# Designing a minibinder against an archaeal divalent cation tolerance protein

The surface this binder covers on its target, an archaeal periplasmic divalent cation tolerance protein, takes in two helices, the loops that follow them, and a short strand and loop near the C-terminus. It is rich in lysine and arginine, with a few acidic and hydrophobic side chains among them.

Target sequence: MIIVYTTCSSRKEAEKISMSLLRKKLAGCCNVFPVASAYLWKGKIEKAKEHSIIIKTSGKNFSAVEREIKRLNSYKIPCIEGWDVAHAEHNYASWFDRELKGAGKGREATGNRWKK

Starting binder, 93 residues: GLAELLEADDNVTLTDEQDTDNYTSHDYTIKGKNGDEFSFTLDYIKATNTVYVDLYDEDDLFVAILKSVLTDDAEFAAEALDFLQDIIDEEEQ

Modelled complex:
């Protein structure tokens, strides 16, 4: 199990992304919340009101989740970060694995292998 | 272009397409050797020049993804078709 993190410009956009991931079974759970962001831009601190999504999924789904976020996020280059879940309560983890029946089927490849 | 090269394969049929400011998307069906029909999507992300090919089984469950930075349409199209058929061969066994 991994967590994928992204930020969006609105609650409606965050909910659209979350519903798409759940409907496609690319995620087992999405948590949406408002966030006050501060970041560096051209040597200055900028601020924005955004919405964050915590996406709980299988590690094999990362690139499919990344693709869906890139499709639906209004930002040109959205943040997309993944973390391994080191510890999970057993009953929750078992439920999660059952809901993602295809978790073991996902495969990922990076193209242009002969040119690397 | 890349979509045209994929569509040249007799086993590949375009079923839908979309072009937005952020991406282009093409939905396809693809037939395996045993006649089973699978679905895949070609997504091109304009801002990052990144291409994704996602394969789904007949129940619309995610099976596999190939991703790349797009450098040569013909090279990627050939790689994508090989990738898709190799995975489909395994699914049909």
């Amino acid at each position: 199990m991994i967590i994928v993190y992204t930020t969006c410009s609105s609650r409606k956009e965050a909910e659209k992304i979350s519903m798409s991931l759940l409907r496609k079974k690319l995620a087992g759970c999405c948590n949406v919340f408002p966030v006050a962001s501060a970041y560096l831009w051209k040597g200055k601190i900028e601020k924005a009101k955004e919405h964050s999504i915590i996406i709980k999924t299988s590690g094999k789904n990362f690139s499919a989740v990344e693709r869906e976020i890139k499709r639906l996020n209004s930002y040109k280059i959205p943040c997309i970060e993944g973390w391994d879940v080191a510890h999970a309560e057993h009953n929750y983890a078992s439920w999660f694995d059952r809901e993602l029946k295809g978790a073991g089927k996902g495969r990922e490849a990076t193209g242009n292998r002969w040119k690397k | 272009g890349l979509a045209e090269l994929l569509e040249a394969d007799d086993n590949v049929t375009l079923t839908d397409e979309q072009d937005t400011d952020n991406y282009t998307s093409h939905d396809y069906t693809i037939k395996g050797k045993n006649g089973d029909e699978f679905s895949f999507t070609l997504d091109y992300i304009k801002a990052t020049n990144t291409v994704y090919v996602d394969l789904y089984d007949e129940d619309d469950l995610f099976v596999a993804i190939l991703k790349s930075v797009l450098t040569d349409d013909a090279e990627f199209a050939a790689e994508a078709l090989d990738f898709l058929q190799d995975i489909i061969d395994e699914e049909e066994q």

All structures and binding outcomes here are computed estimates, and none has been checked by experiment. A script chooses the edits, and each variant is compared with the baseline, the best design up to that point. Edits are always in the binder. The first baseline is the starting design, which has no reliable modelled position on the target.

## 1. Glu91 to Asp

Binder Glu91, near the end of the second helix, has no established target contact. Changing it to Asp keeps the negative charge and removes one methylene group.

The edit is predicted to be tolerated, with no gain, and the baseline stays. The binder's placement remains uncertain with either acid.

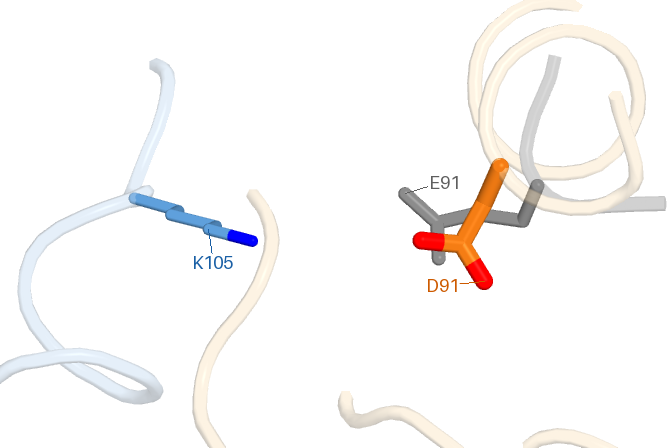
Glu91 to Asp near target Lys105, with the old side chain in gray, the new one in orange and target residues in blue. These views use one predicted model apiece and draw its polar contacts as dashes; the text counts only contacts that most of the models share.

## 2. Tyr23 to Met

Binder Tyr23 lies in the second strand and has no known partner in this baseline. Met replaces its ring and hydroxyl with a flexible, nonpolar chain.

This variant is predicted to be damaging and is dropped. Neither design docks reliably, so no particular lost contact can be blamed.

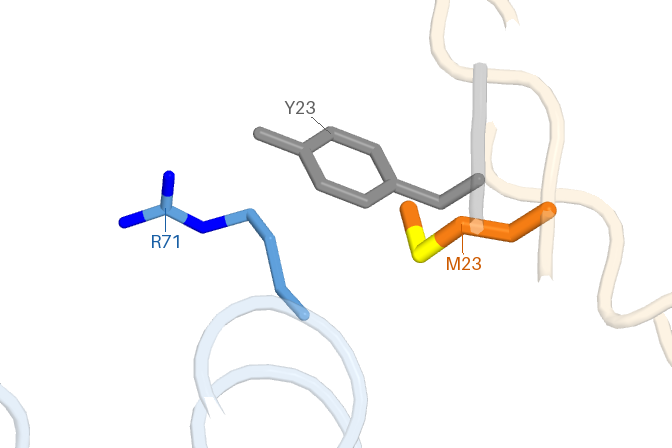
Tyr23 to Met, shown with target Arg71.

## 3. Glu90 to Asp

In the binder's second helix, Glu90 becomes the shorter Asp. No target contact can be assigned to the original residue.

The shorter acid is predicted to be tolerated, but the binding mode stays unresolved. Preserving the charge may be why little changes. The baseline keeps Glu90.

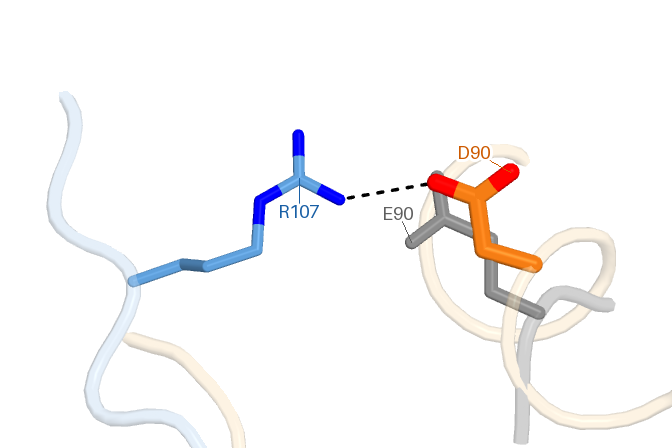
Glu90 to Asp beside target Arg107.

## 4. Val63 to Ile

Binder Val63, in the fifth strand, has no dependable contacts. Ile adds one carbon while keeping the beta-branched shape that suits strands.

The prediction is that Ile is tolerated, leaving the design about level and still without a clear position. Such similar side chains probably behave alike here, and Val63 stays.

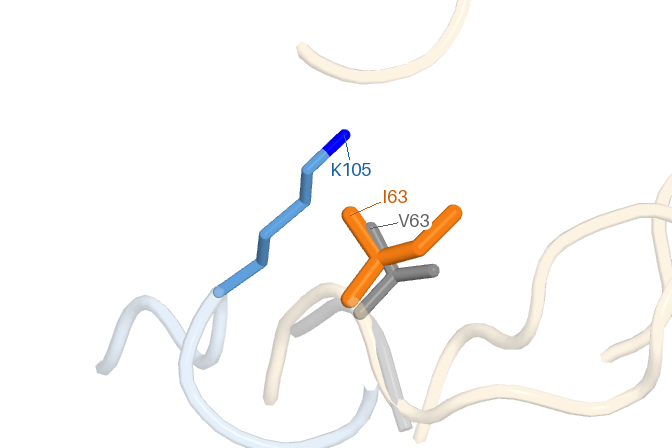
Val63 to Ile, with target Lys105.

## 5. Phe83 to Ala

This edit cuts binder Phe83, in the second helix, back to a methyl group. What the ring touches on the target cannot be read from the baseline.

Removing it is predicted to be damaging, so Phe83 is kept. The variant also lacks a trustworthy placement. The ring might support the binder's fold or its interface, and this result cannot separate the two.

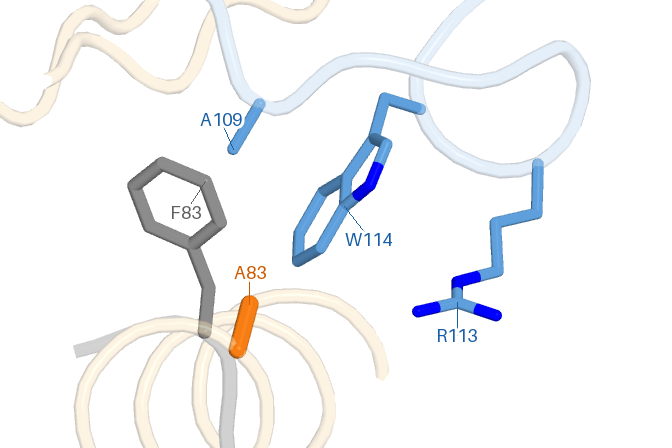
Phe83 to Ala, with target Ala109, Arg113 and Trp114.

## 6. Tyr28 to Phe

Binder Tyr28 sits in the second strand, with no identified target partner. Phe retains the ring and omits the hydroxyl.

This change is predicted to be tolerated, which suggests that the hydroxyl contributes little in this background. No definite complex emerges, and the baseline is unchanged.

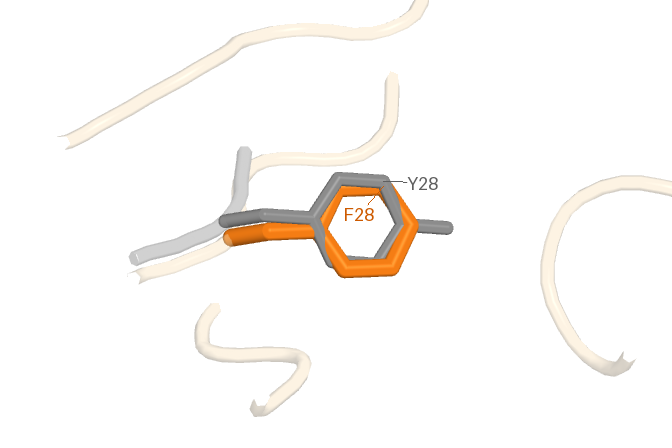
Tyr28 to Phe, with no target residue near enough to draw.

## 7. Lys67 to Arg

In the fifth strand, binder Lys67 has no assignable contacts. Arg carries the same positive charge on a broader, flat guanidinium group.

Despite the similar chemistry, the swap is predicted to be damaging and is discarded. With both designs uncertainly placed, contacts offer no explanation.

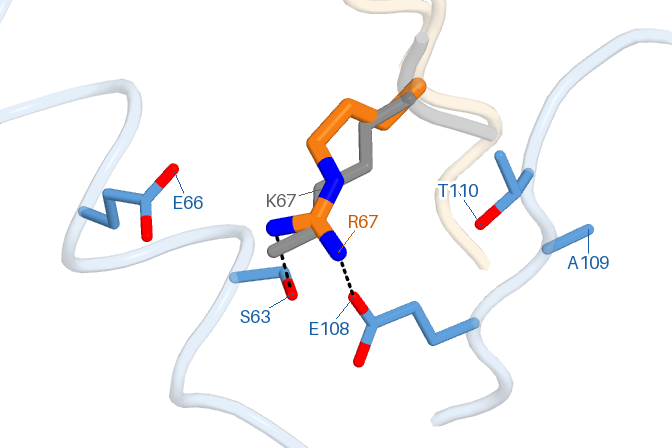
Lys67 to Arg, with target Ser63, Glu66, Glu108, Ala109 and Thr110.

## 8. Thr50 to Glu

Binder Thr50, in the fourth strand, is not reliably in touch with the target. Glu gives the position more reach and a negative charge.

Glu is predicted to be tolerated without improving on the baseline, and it is not carried forward. An acid might complement a basic surface, but this one does not settle the binder onto it.

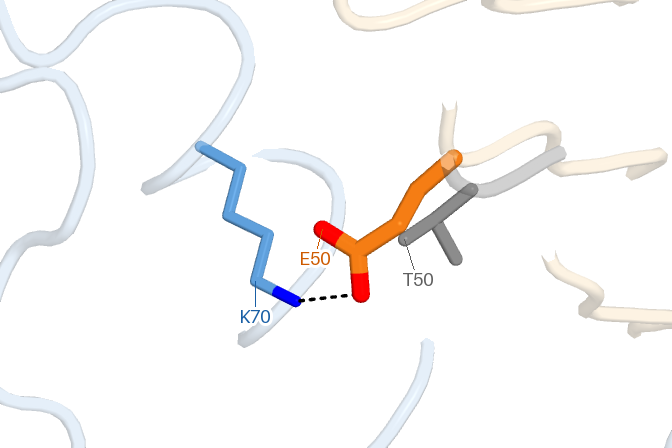
Thr50 to Glu near target Lys70.

## 9. Ala64 to Gln

Binder Ala64 is a small residue in the fifth strand whose target neighbors are undetermined. Gln is longer and ends in a polar amide.

The variant is predicted to be damaging, and Ala64 remains. Crowding is possible, although there is no credible docked structure to confirm it.

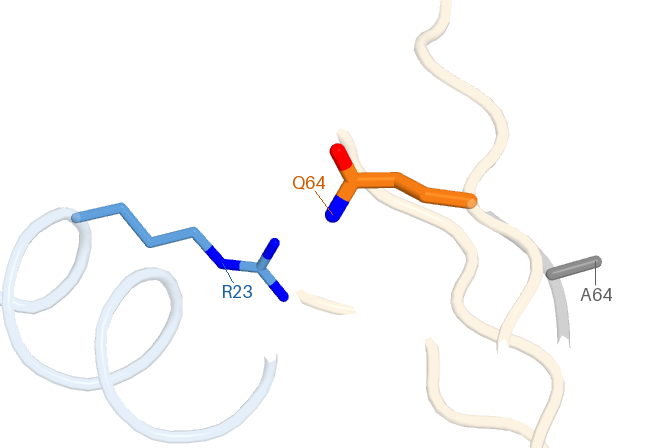
Ala64 to Gln with target Arg23, the baseline binder overlaid on the variant's pose.

## 10. Leu66 to Trp

Also in the fifth strand, binder Leu66 has no established contacts. Trp substitutes a large indole ring for its branched aliphatic chain.

The added bulk is predicted to be tolerated, with little net effect, so the baseline holds. Because the binder's orientation is still undefined, this says little about how much room an interface would offer here.

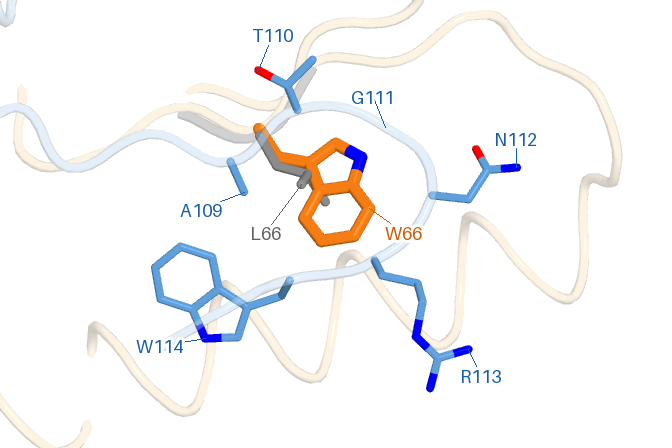
Leu66 to Trp alongside the target segment from Ala109 to Trp114.

## 11. Asp57 to His

Binder Asp57 belongs to the fourth strand and has no clear partner. His exchanges its carboxylate for a mostly neutral ring.

A damaging effect is predicted, and the edit is set aside. Losing negative charge may be unhelpful against a basic surface, but neither design is placed well enough to show this.

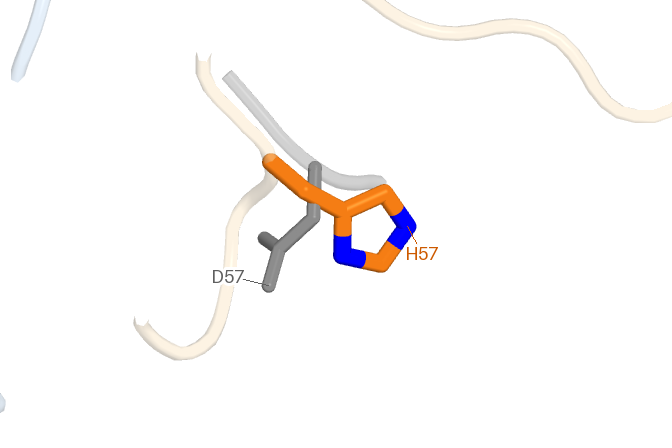
Asp57 to His, the baseline binder overlaid on the variant's pose, with no target residue close enough to draw.

## 12. Tyr56 to Asp

The neighboring binder residue, Tyr56, likewise has no firm target contact. Asp replaces its large aromatic side chain with a small acid.

This edit is predicted to be damaging and is not kept. Docking remains ambiguous. Asp generally suits strands less well than Tyr and offers less packing surface, either of which could contribute.

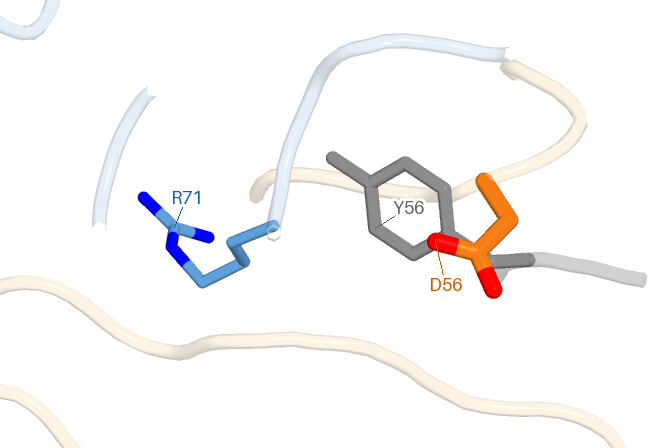
Tyr56 to Asp with target Arg71, the baseline binder superposed on the variant's pose.

## 13. Glu79 to Gln

Binder Glu79 lies in the second helix, without a defined partner. Gln has nearly the same shape but no charge.

Neutralizing the position is predicted to be tolerated, so its charge seems to matter little while the binder has no settled position. The baseline retains Glu79.

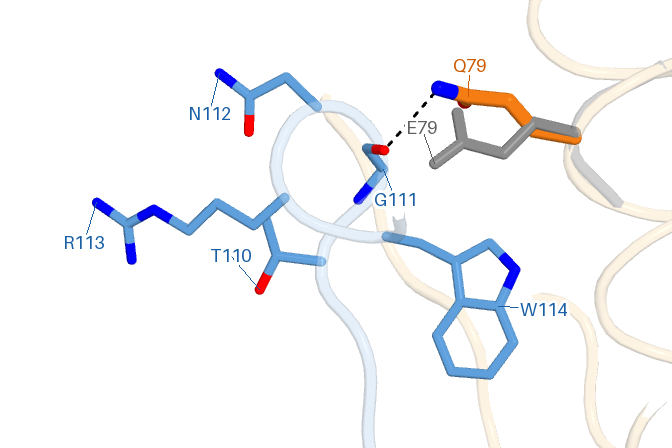
Glu79 to Gln alongside the target segment from Thr110 to Trp114.

## 14. Ala64 to Ile

Binder Ala64, still without assigned contacts in the fifth strand, now becomes the branched, hydrophobic Ile.

Ile is predicted to be damaging and is dropped. A polar and a nonpolar replacement both fare worse than Ala, which hints that size is the problem. That reading is tentative, since none of these designs docks convincingly.

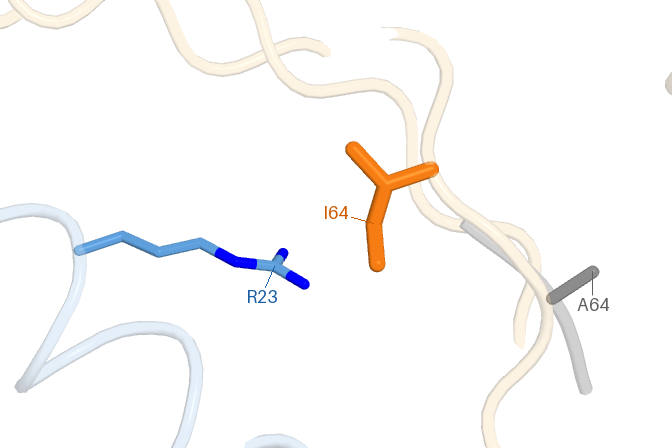
Ala64 to Ile with target Arg23, the baseline binder laid over the variant's pose.

## 15. Asp54 to Phe

In the fourth strand, binder Asp54 has no dependable interaction with the target. Phe removes its charge and adds a hydrophobic ring.

The substitution is predicted to be damaging, leaving the baseline as it was. The variant's position is unresolved, so the effects of lost charge and added bulk cannot be told apart.

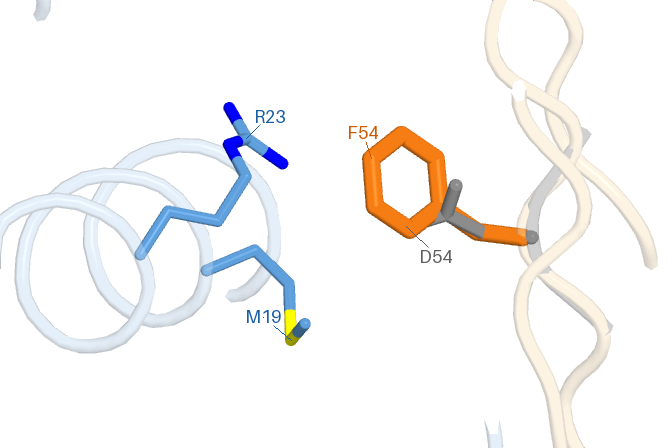
Asp54 to Phe with target Met19 and Arg23, the baseline binder overlaid on the variant's pose.

## 16. Gln18 to Leu

Binder Gln18 sits in the first strand and has no identifiable target contact. Leu is of similar size, with a branched hydrocarbon in place of the amide.

The edit is predicted to be strongly advantageous, and this variant becomes the baseline. The binder now takes up a well-defined position, with Leu18 packing against target Lys12 and Glu13.

Both of these helix residues are charged at their tips, but the methylene groups leading to those tips are nonpolar. Leu can rest on that surface without having to strip water from a polar group of its own. This packing plausibly helps one binding arrangement prevail over the alternatives.

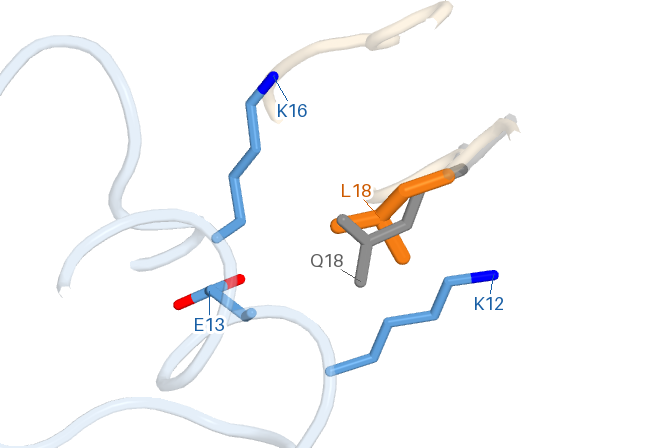
Gln18 to Leu with target Lys12, Glu13 and Lys16, the earlier binder overlaid on the variant's pose.

## 17. Tyr23 to Leu

In the current baseline, binder Tyr23 reaches from the second strand to pack against target Leu72 and Asn73. It also hydrogen bonds to the backbone of Leu72. The edit substitutes the shorter, nonaromatic Leu.

The change is predicted to be severely damaging, and Tyr23 stays. The variant no longer has a reliable position on the target, even with Leu18 present.

Tyr offers a flat packing surface and a hydroxyl that can meet the target backbone where a helix gives way to a loop. Leu has neither, and nor does Met, which fared worse in the starting design. Hydrophobic character alone therefore seems insufficient, although these variants do not separate the ring's contribution from the hydroxyl's.

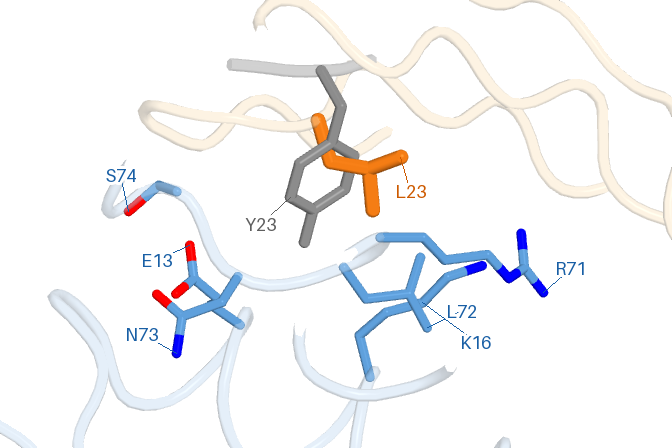
Tyr23 to Leu with target Glu13, Lys16 and Arg71 to Ser74, the variant laid onto the baseline's pose.

## 18. Leu18 to Ser

Binder Leu18, in the first strand, rests against target Lys12 and Glu13. Ser makes this side chain small and polar.

Here the edit is predicted to be highly damaging, so the baseline keeps Leu18. Ser18 makes no consistent target contact, and the binder shifts. Nearby, binder Asp16 loses its salt bridge to target Lys12, binder Glu17 loses its backbone hydrogen bond to the same lysine, and binder Thr20 leaves target Ser74.

In the shifted arrangement, binder Tyr23 packs against target Arg71, and binder Asp43 gains packing and a salt bridge with target Arg67. These evidently do not compensate. Since both Gln and Ser fall far short of Leu, nonpolar packing at position 18 probably holds this edge of the binder in place so that its neighbors can make their polar contacts.

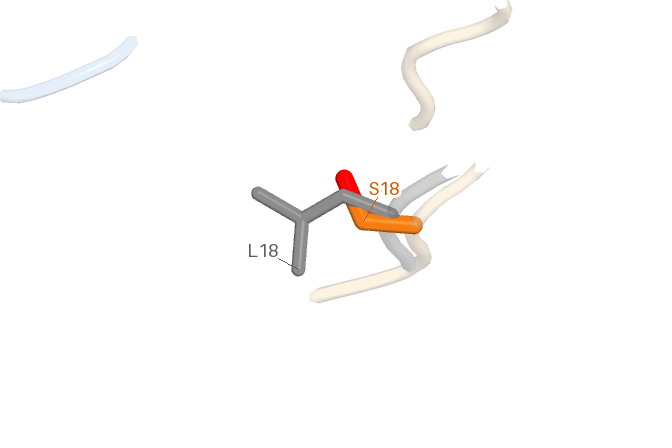
Leu18 to Ser, the baseline binder overlaid on the variant's pose, with no target residue close enough to draw.

## 19. Ile65 to Arg

Binder Ile65 lies in the fifth strand, where its backbone hydrogen bonds to the backbone of target Arg107 and Ala109. It also packs against target Glu108. Arg replaces the compact hydrophobic side chain with a long, positively charged one.

Arg is predicted to be advantageous, and the variant becomes the baseline. The backbone hydrogen bonds persist, while the Glu108 packing gives way to a salt bridge with target Glu68. Arg65 also comes close to target Lys24 and Arg71, whose like charges could oppose it.

Elsewhere, binder Tyr56 gains a hydrogen bond to target Lys24, and binder Glu79 gains one to target Trp114. The salt bridge from binder Asp43 to target Lys16 disappears, as does the packing of binder Leu66 on target Thr110 and of binder Phe83 on target Ala109.

The likely benefit is that Arg reaches an acid within a basic patch while leaving the strand pairing intact. Binder Asp54, which forms salt bridges with target Lys24 and Arg71, may soften the repulsion. With several contacts changing, the gain cannot be assigned to the Glu68 salt bridge alone.

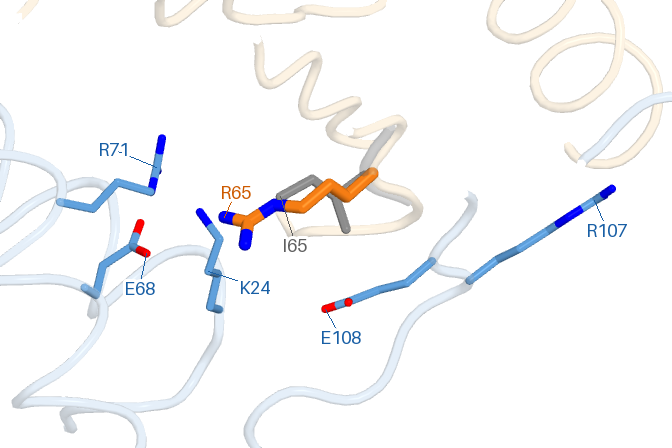
Ile65 to Arg among target Lys24, Glu68, Arg71, Arg107 and Glu108.

## The resulting design

The best design carries two edits, Gln18 to Leu and Ile65 to Arg. It is predicted to be far better than the starting binder, and its interface is modelled with confidence.

Final sequence: GLAELLEADDNVTLTDELDTDNYTSHDYTIKGKNGDEFSFTLDYIKATNTVYVDLYDEDDLFVARLKSVLTDDAEFAAEALDFLQDIIDEEEQ

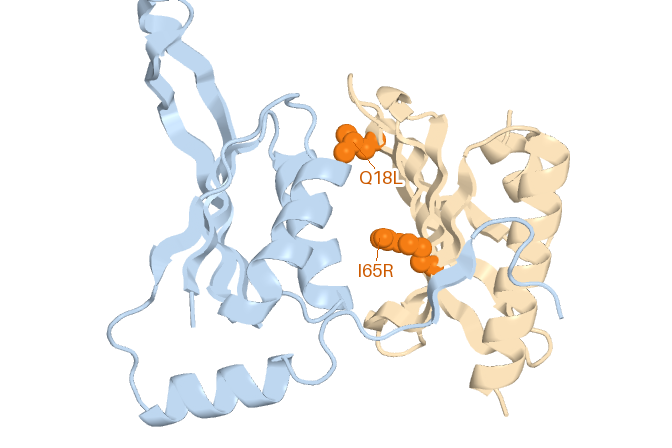
The final complex, with the target in pale blue, the binder in pale orange and the side chains that differ from the start as orange spheres.

## What this target wants from a binder

The predictions most clearly favor a nonpolar side chain such as Leu at binder position 18, against target Lys12 and Glu13, and Tyr at position 23, against target Leu72 and Asn73. At position 65 they favor Arg, which reaches target Glu68. The binder's fifth strand pairs with the target's through backbone hydrogen bonds from binder Val63, Arg65 and Lys67 to target Arg107, Ala109 and Gly111.

Around these positions, the modelled interface matches binder acids to target bases: Asp16 to Lys12, Asp27 to Lys16, Asp60 to Arg23, Asp43 to Arg71, Asp54 to Lys24 and Arg71, and Glu90 to Arg107. Target Trp114 is covered by binder Leu66 and by Glu79, Asp82, Phe83 and Asp86 of the second helix. Most of these contacts are untested by edits in a well-placed binder.

The predictions argue most strongly against Gln or Ser at binder position 18 and against trading Tyr23 for an aliphatic side chain. More tentatively, because the evidence comes from designs with no settled position, they disfavor enlarging Ala64, removing the rings of Tyr56 or Phe83, giving up the acids Asp54 or Asp57, and changing Lys67 to Arg.